# Side-chain replacements in a minibinder against a Desulfitobacteriaceae transposase/invertase

The binder covered a mostly helical surface near the C-terminal end of the target sequence, a hydrophobic patch bordered by charged side chains. The target was a TIGR01784 family transposase/invertase from Desulfitobacteriaceae, or possibly one domain of it. All structures and outcomes here came from computation, with nothing measured at the bench.

Target: MQDSVLNQAMDEWEKSSDDPKIREEYYDRRKAVLDEMAAVREAELRLREAIRQSKKEGREEGREEGKKEGREEVKKKVTKRLLEKGMDFKAISDITGMSEEEIKNLR

Starting binder, 81 residues: SLREIRSNFRKVLRLARRLLKENPGSDTLKALFRRAQRLHRQLTRAIRAGDTVKAAKTAAAVAETLFNFIAVEIIIDEANN

The two are predicted to dock like this:
């Protein structure tokens, strides 16, 4: 996402405030926005890593235990979310690549 | 079968549309959703044309895009709570 554009908007908001209550709200909102952007950036990096490693995973062997763990963690989270939303096992399997047996074990 | 997989993707697309409405400020979810719709239409055309190779590649892209949509939705949901 555009960090420089966000920073400019925050600077303009700060510049327009002399009221102590508005200034306090600015600092609180700025912190919340920065925390949200950091979480999105971390999520994008983890998602990018998982995506980079997920294609045609059946032919990988050797040094890939660490990458495999990250991809499997994301698969489990997505599976649990889809289960929570009432999605059936076959649809979850087609999205995630997990077997129906694996999906049953995650509940 | 590719037709069954396509049908399952449509179910996930319906869920994704609902989740998108619950997150109206997310440009990322909107972009992923629009891409998933486009790829699903391409899959439909490839299946109808009998182009098995293109259909398989497109199906993989649909699955990946929908997977990414749900992963991002989880992150946004956790950030909002």
């Amino acid at each position: 996402m555009q960090d420089s554009v966000l920073n400019q908007a925050m600077d303009e908001w700060e510049k327009s405030s002399d009221d102590p209550k508005i200034r306090e709200e600015y600092y609180d909102r700025r912190k919340a926005v920065l925390d949200e952007m950091a979480a999105v950036r971390e999520a994008e990096l983890r998602l990018r890593e998982a995506i980079r490693q997920s294609k045609k995973e059946g032919r990988e062997e050797g040094r890939e235990e660490g990458k495999k763990e990250g991809r499997e963690e994301v698969k489990k989270k997505v599976t649990k979310r889809l289960l929570e939303k009432g999605m059936d096992f076959k649809a979850i399997s087609d999205i995630t690549g997990m077997s129906e047996e694996e999906i049953k074990n995650l509940r | 079968s590719l037709r069954e997989i396509r049908s399952n993707f449509r179910k996930v697309l319906r869920l994704a549309r609902r989740l998108l409405k619950e997150n109206p400020g997310s440009d990322t979810l909107k972009a992923l959703f629009r891409r998933a719709q486009r790829l699903h239409r391409q899959l439909t055309r490839a299946i109808r044309a009998g182009d098995t190779v293109k259909a398989a590649k497109t199906a993989a892209a649909v699955a990946e895009t929908l997977f990414n949509f749900i992963a991002v939705e989880i992150i946004i949901d956790e950030a909002n709570n």

Binder helix 1 lay against the target between K85 and I95, while helix 3 mainly covered target residues from V74 to L82, plus I95 and T96.

## E4W

Binder E4, in helix 1, formed a salt bridge with target K90. Against the starting design, E4W was predicted to make a far poorer binder. No reliable pose emerged, perhaps because a bulky, uncharged ring suited this polar edge badly.

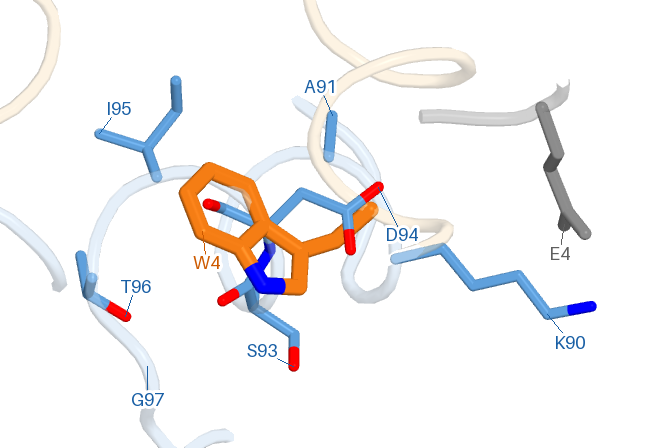
E4W near target K90 and D94, with the old side chain gray, the new one orange and target residues blue. Only one of the repeated predictions is pictured each time, with dashes for its possible hydrogen bonds; only those that persist from model to model count as bonds in the text.

## F67I

Binder F67, in helix 3, nestled among target V74, K75, V78, I95 and T96. Predicted binding by the F67I mutant fell far behind that of the starting design. The binder could not be placed confidently; a shorter, branched isoleucine probably could not span the patch as the ring had.

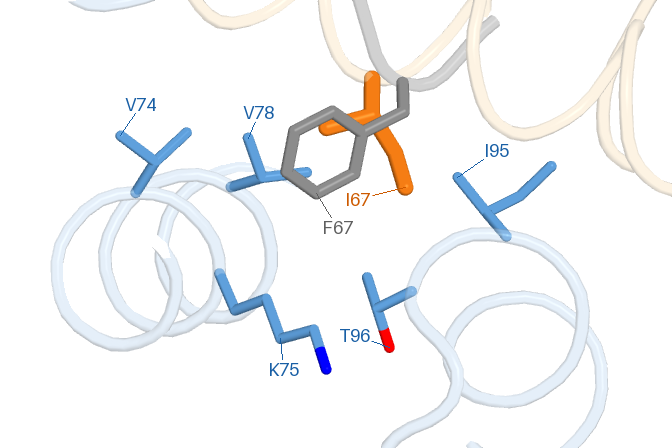
F67I with target V74, K75, V78, I95 and T96.

## K11W

In helix 1, binder K11 rested against target M87 and paired with target D88. K11W yielded a binder expected to grip much less firmly than the starting design. Its pose was uncertain. Lysine offers both a nonpolar stem and a positive tip, a combination tryptophan presumably could not replace.

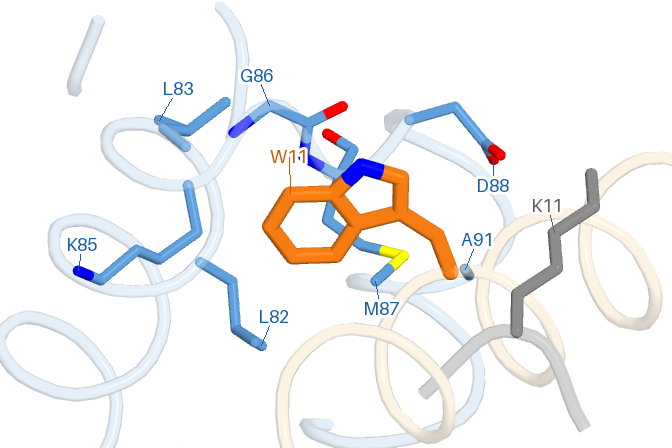
K11W near target M87 and D88.

## E4D

This replacement shortened binder E4, the partner of target K90, by one carbon. E4D was predicted to make a far better binder than the start, and it became the working design. The pose shifted, and D4 gave up the salt bridge and only grazed target D94. That bridge therefore seemed dispensable, although the contacts did not explain the gain.

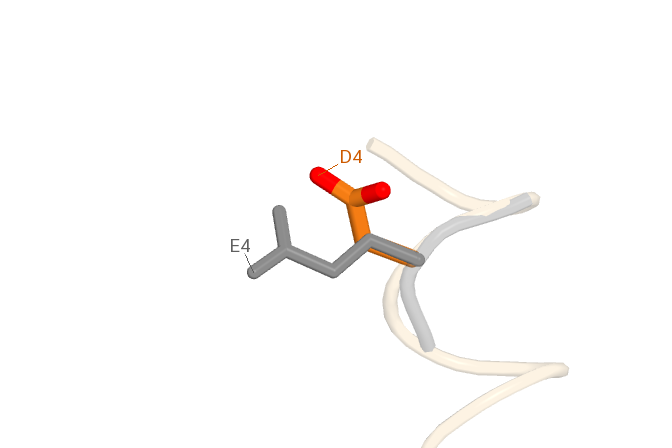
E4D, with no target residue near enough to draw.

## V12D

Binder V12, in helix 1, sat against target M87 and I95. Computed binding by the V12D mutant trailed the working design by a wide margin. No dependable pose was found, likely because burying a carboxylate between hydrophobic side chains is costly.

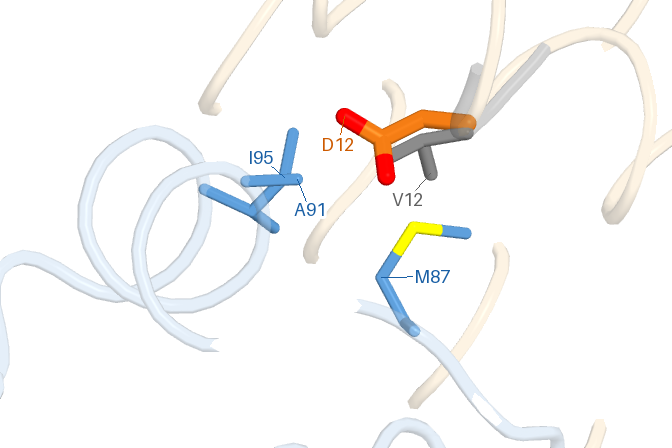
V12D with target M87, A91 and I95.

## E78L

In the working design, E78 of binder helix 3 formed a salt bridge with target R48. E78L gave a much weaker predicted grip. In a shifted pose, leucine met target V74, while binder E64 lost contact with target M37. The new packing apparently could not repay those losses.

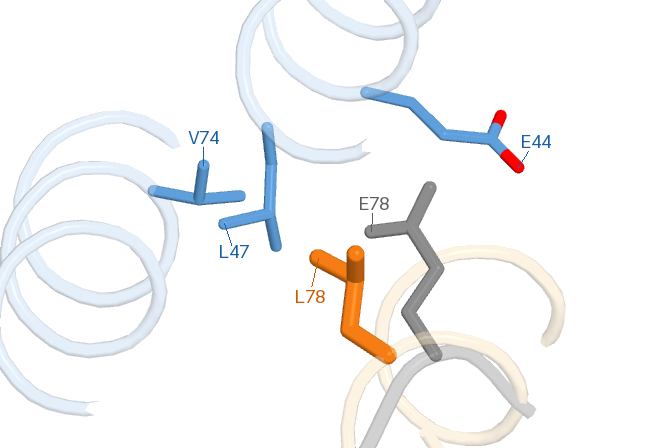
E78L with target E44, L47 and V74.

## E78Y

Here tyrosine replaced the same binder glutamate, the partner of target R48. Against the working design, E78Y was predicted to leave a far poorer binder. It had no trustworthy pose. Together with the leucine result, this suggested that the position needed its negative charge.

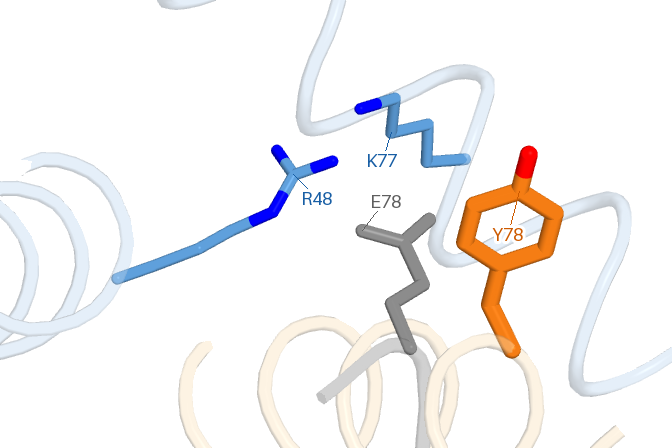
E78Y near target R48 and K77.

## I75E

Binder I75, in helix 3, lay against target E44, L45 and R48. Modelled binding by the I75E mutant surpassed that of the working design, which from then on carried both E4D and I75E.

The pose moved, E75 had no lasting target contact, and binder E64 parted from target M37. No new contact explained the gain, though removing a hydrophobic side chain outside the main patch may have discouraged a competing arrangement.

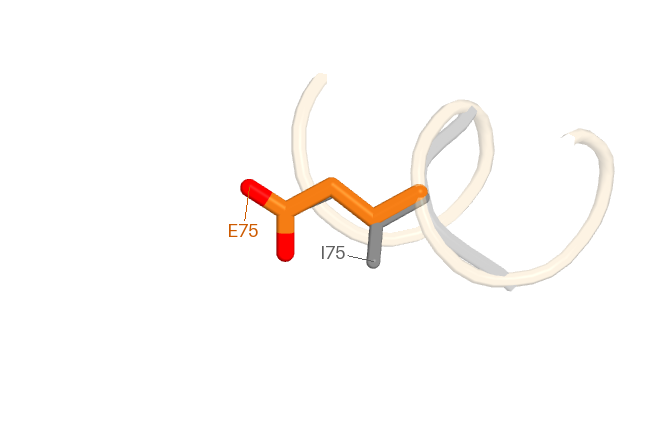
I75E, with no target residue close enough to show.

## F67Y

This replacement added a hydroxyl to binder F67, which touched target V74, K75, V78, I95 and T96. F67Y was expected to hold about as firmly as the working design and was not kept. Despite a shifted pose, tyrosine retained those contacts and hydrogen-bonded to the backbone of target K75. Given the isoleucine result, the aromatic ring seemed to be what mattered.

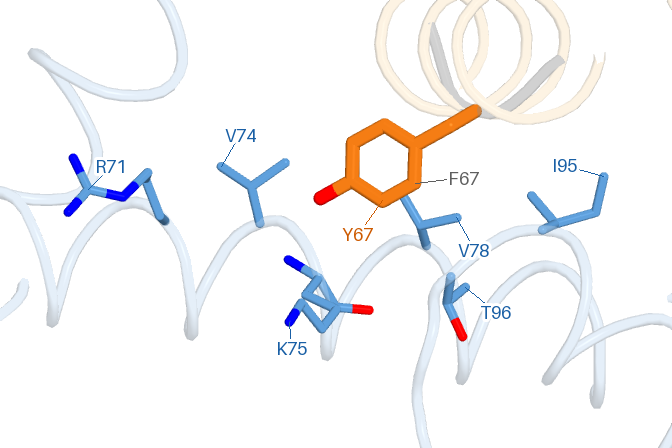
F67Y among target V74, K75, V78, I95 and T96.

## K57I

Binder K57, in helix 3, had no consistent target partner. K57I was predicted to leave binding essentially unchanged, so lysine stayed. In an altered pose, isoleucine reached target L6, R30 and V33, and binder V53 met target W13. Extra packing outside the main patch apparently added little.

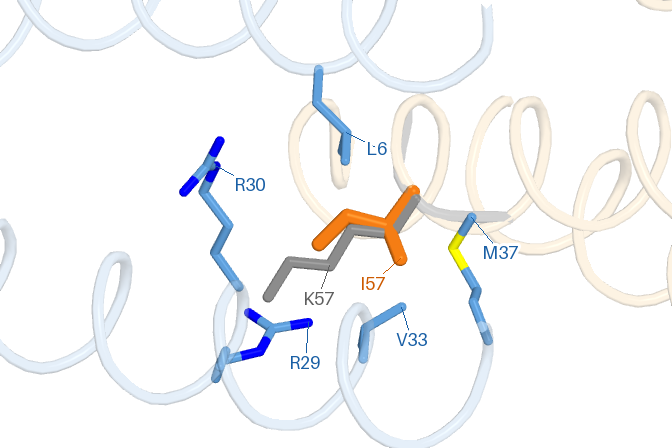
K57I with target L6, R30 and V33.

## I5V

Binder I5, in helix 1, leaned on target D94. Predicted binding by the I5V mutant resembled that of the working design, which was retained. Valine still touched D94 after the pose shifted, so the extra carbon of isoleucine was probably unnecessary.

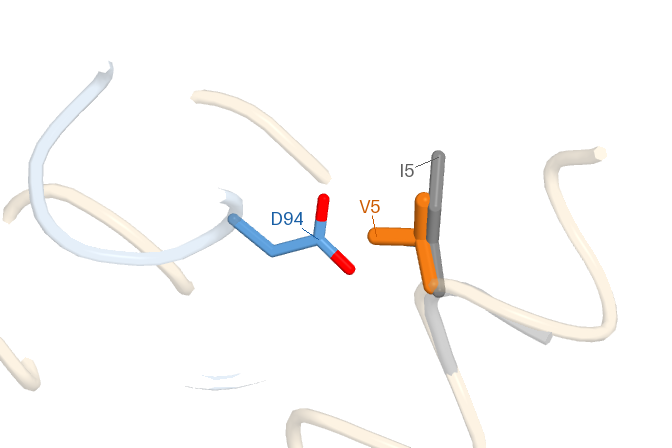
I5V beside target D94.

## T52D

Binder T52, in helix 3, only brushed target R29. T52D yielded about the same computed grip as the working design and was set aside. The pose changed and aspartate found no regular partner, suggesting that the original contact contributed little.

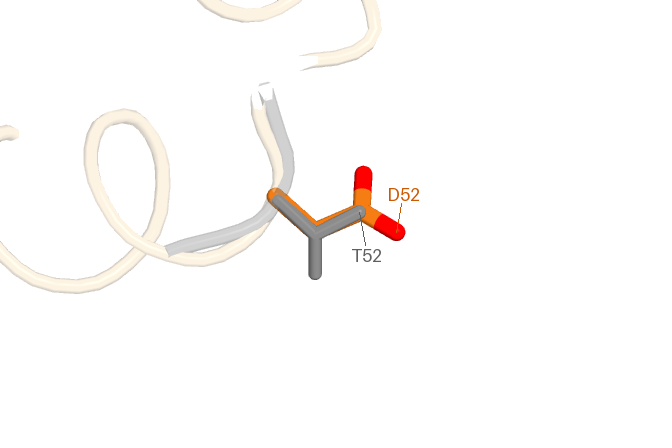
T52D, with no target residue within drawing range.

## K57N

Asparagine took the place of binder K57, which lacked a stable target contact. K57N was predicted to make neither a better nor a poorer binder, and the working design stood. In the shifted pose, N57 grazed target R29, and binder E75 approached the similarly charged target E69. Neither encounter seemed to matter much.

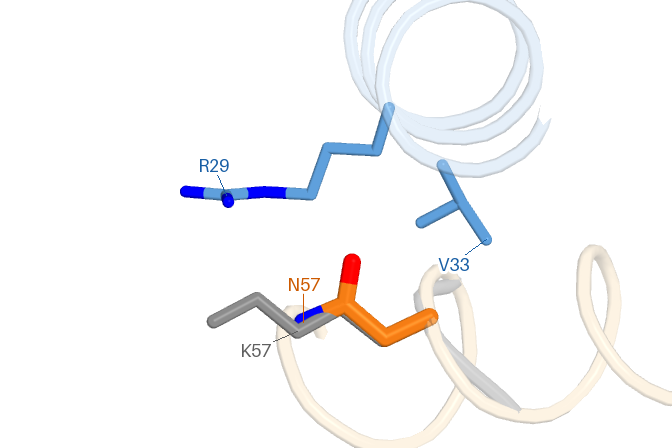
K57N near target R29 and V33.

## T52Q

This mutant put a longer polar side chain at binder T52, which had lightly touched target R29. Modelled binding with T52Q roughly matched the working design, and threonine stayed. Glutamine lay against target I22 in a changed pose, another peripheral contact with no evident benefit.

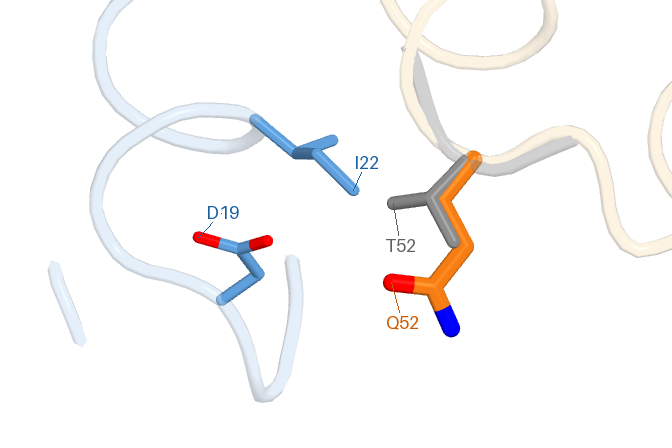
T52Q with target D19 and I22.

## T52I

Here binder T52, with its glancing contact on target R29, became hydrophobic. T52I gave a binder expected to grip about as firmly as the working design, and it was not carried forward. Isoleucine made no persistent target contact. Acidic, polar and hydrophobic replacements had fared alike, probably because the position lay outside the main interface.

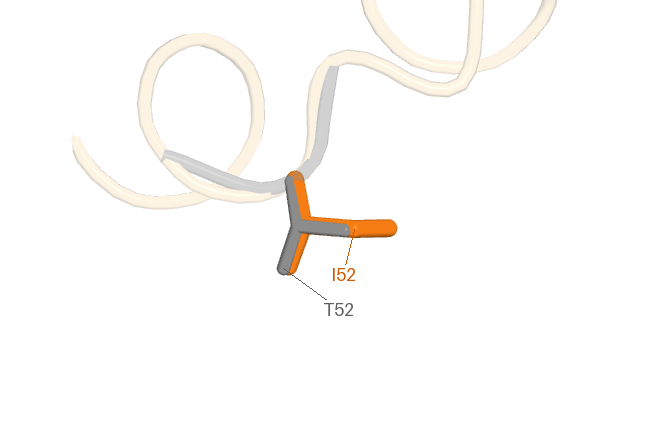
T52I, with no target residue near enough to appear.

## S1Y

Binder S1, in the N-terminal loop, made no sustained contact with the target. Against the working design, S1Y was predicted to make a poorer binder. The pose shifted and tyrosine just skimmed target Y27, which did not explain the decline.

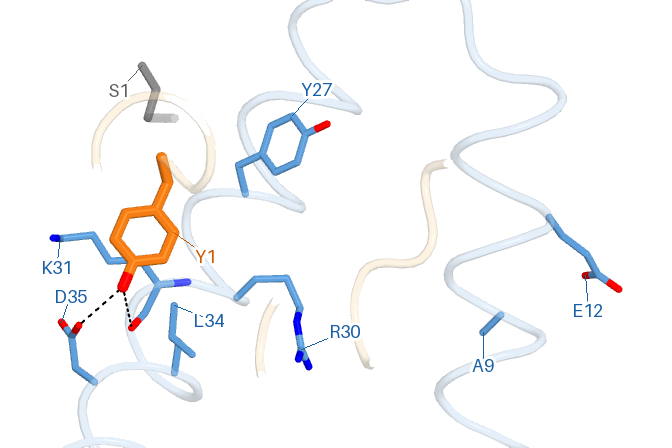
S1Y with target Y27, R30, K31 and L34.

## E73R

Binder E73, in helix 3, formed a salt bridge with target R81. Predicted binding by the E73R mutant lagged far behind the working design. No convincing pose remained, likely because the charge reversal turned attraction to R81 into repulsion.

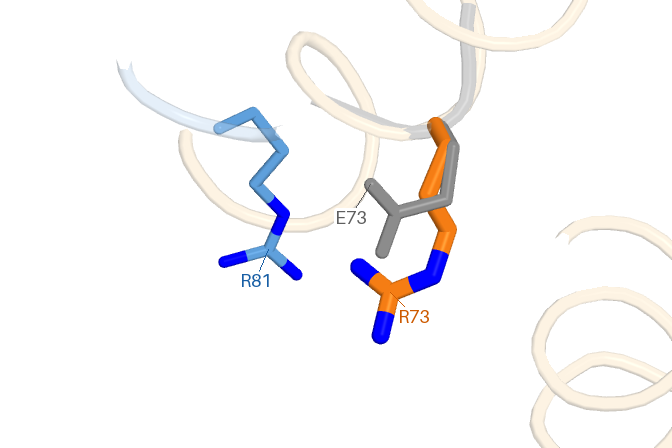
E73R beside target R81.

## N8E

Binder N8, in helix 1, touched target A91 and hydrogen-bonded to target D94. N8E yielded a much looser computed grip than the working design. Its placement was unresolved. A charged glutamate cannot donate a hydrogen bond as asparagine does, and it probably repelled D94 as well.

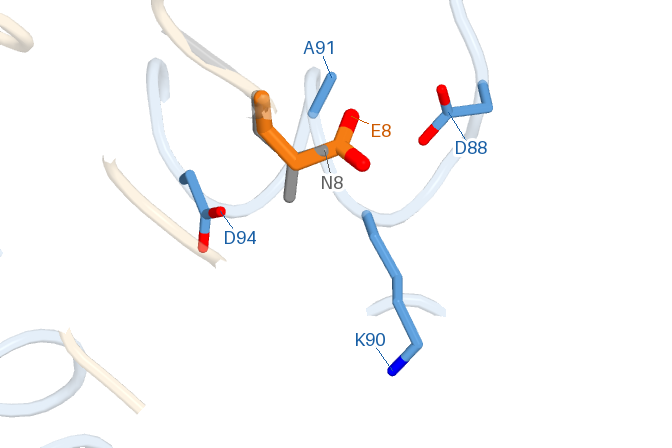
N8E with target D88, K90, A91 and D94.

## E4D with I75E, and what this target wanted

The best design overall carried E4D and I75E. It had a confidently modelled interface and was predicted to bind far better than the start.

Final binder: SLRDIRSNFRKVLRLARRLLKENPGSDTLKALFRRAQRLHRQLTRAIRAGDTVKAAKTAAAVAETLFNFIAVEIEIDEANN

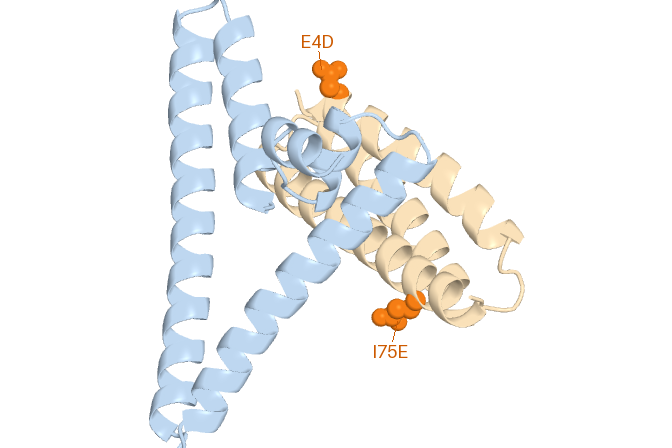
The whole final complex, with the target pale blue, the binder pale orange and the E4D and I75E side chains as orange spheres.

The predictions favored a hydrophobic center, with an aromatic ring at binder position 67 against target V74, V78 and I95, and nonpolar V12 against target M87 and I95. Binder F9, L15, L66, I70 and I74 completed that surface but were not varied.

Around it, they favored complementary polar groups: a hydrogen-bond donor at binder position 8 for target D94, lysine at 11 for target D88, and an acid at 73 for target R81. Glutamate was also preferred at 78, which paired with target K77 in the final complex. Aspartate at 4 and glutamate at 75 helped despite little or no direct contact, whereas new packing from positions 52 and 57 brought no predicted benefit.

In the binder, the predictions argued against large aromatics at 1, 4 and 11, acids at 8 and 12, a positive charge at 73, hydrophobic replacements at 78, and loss of the ring at 67.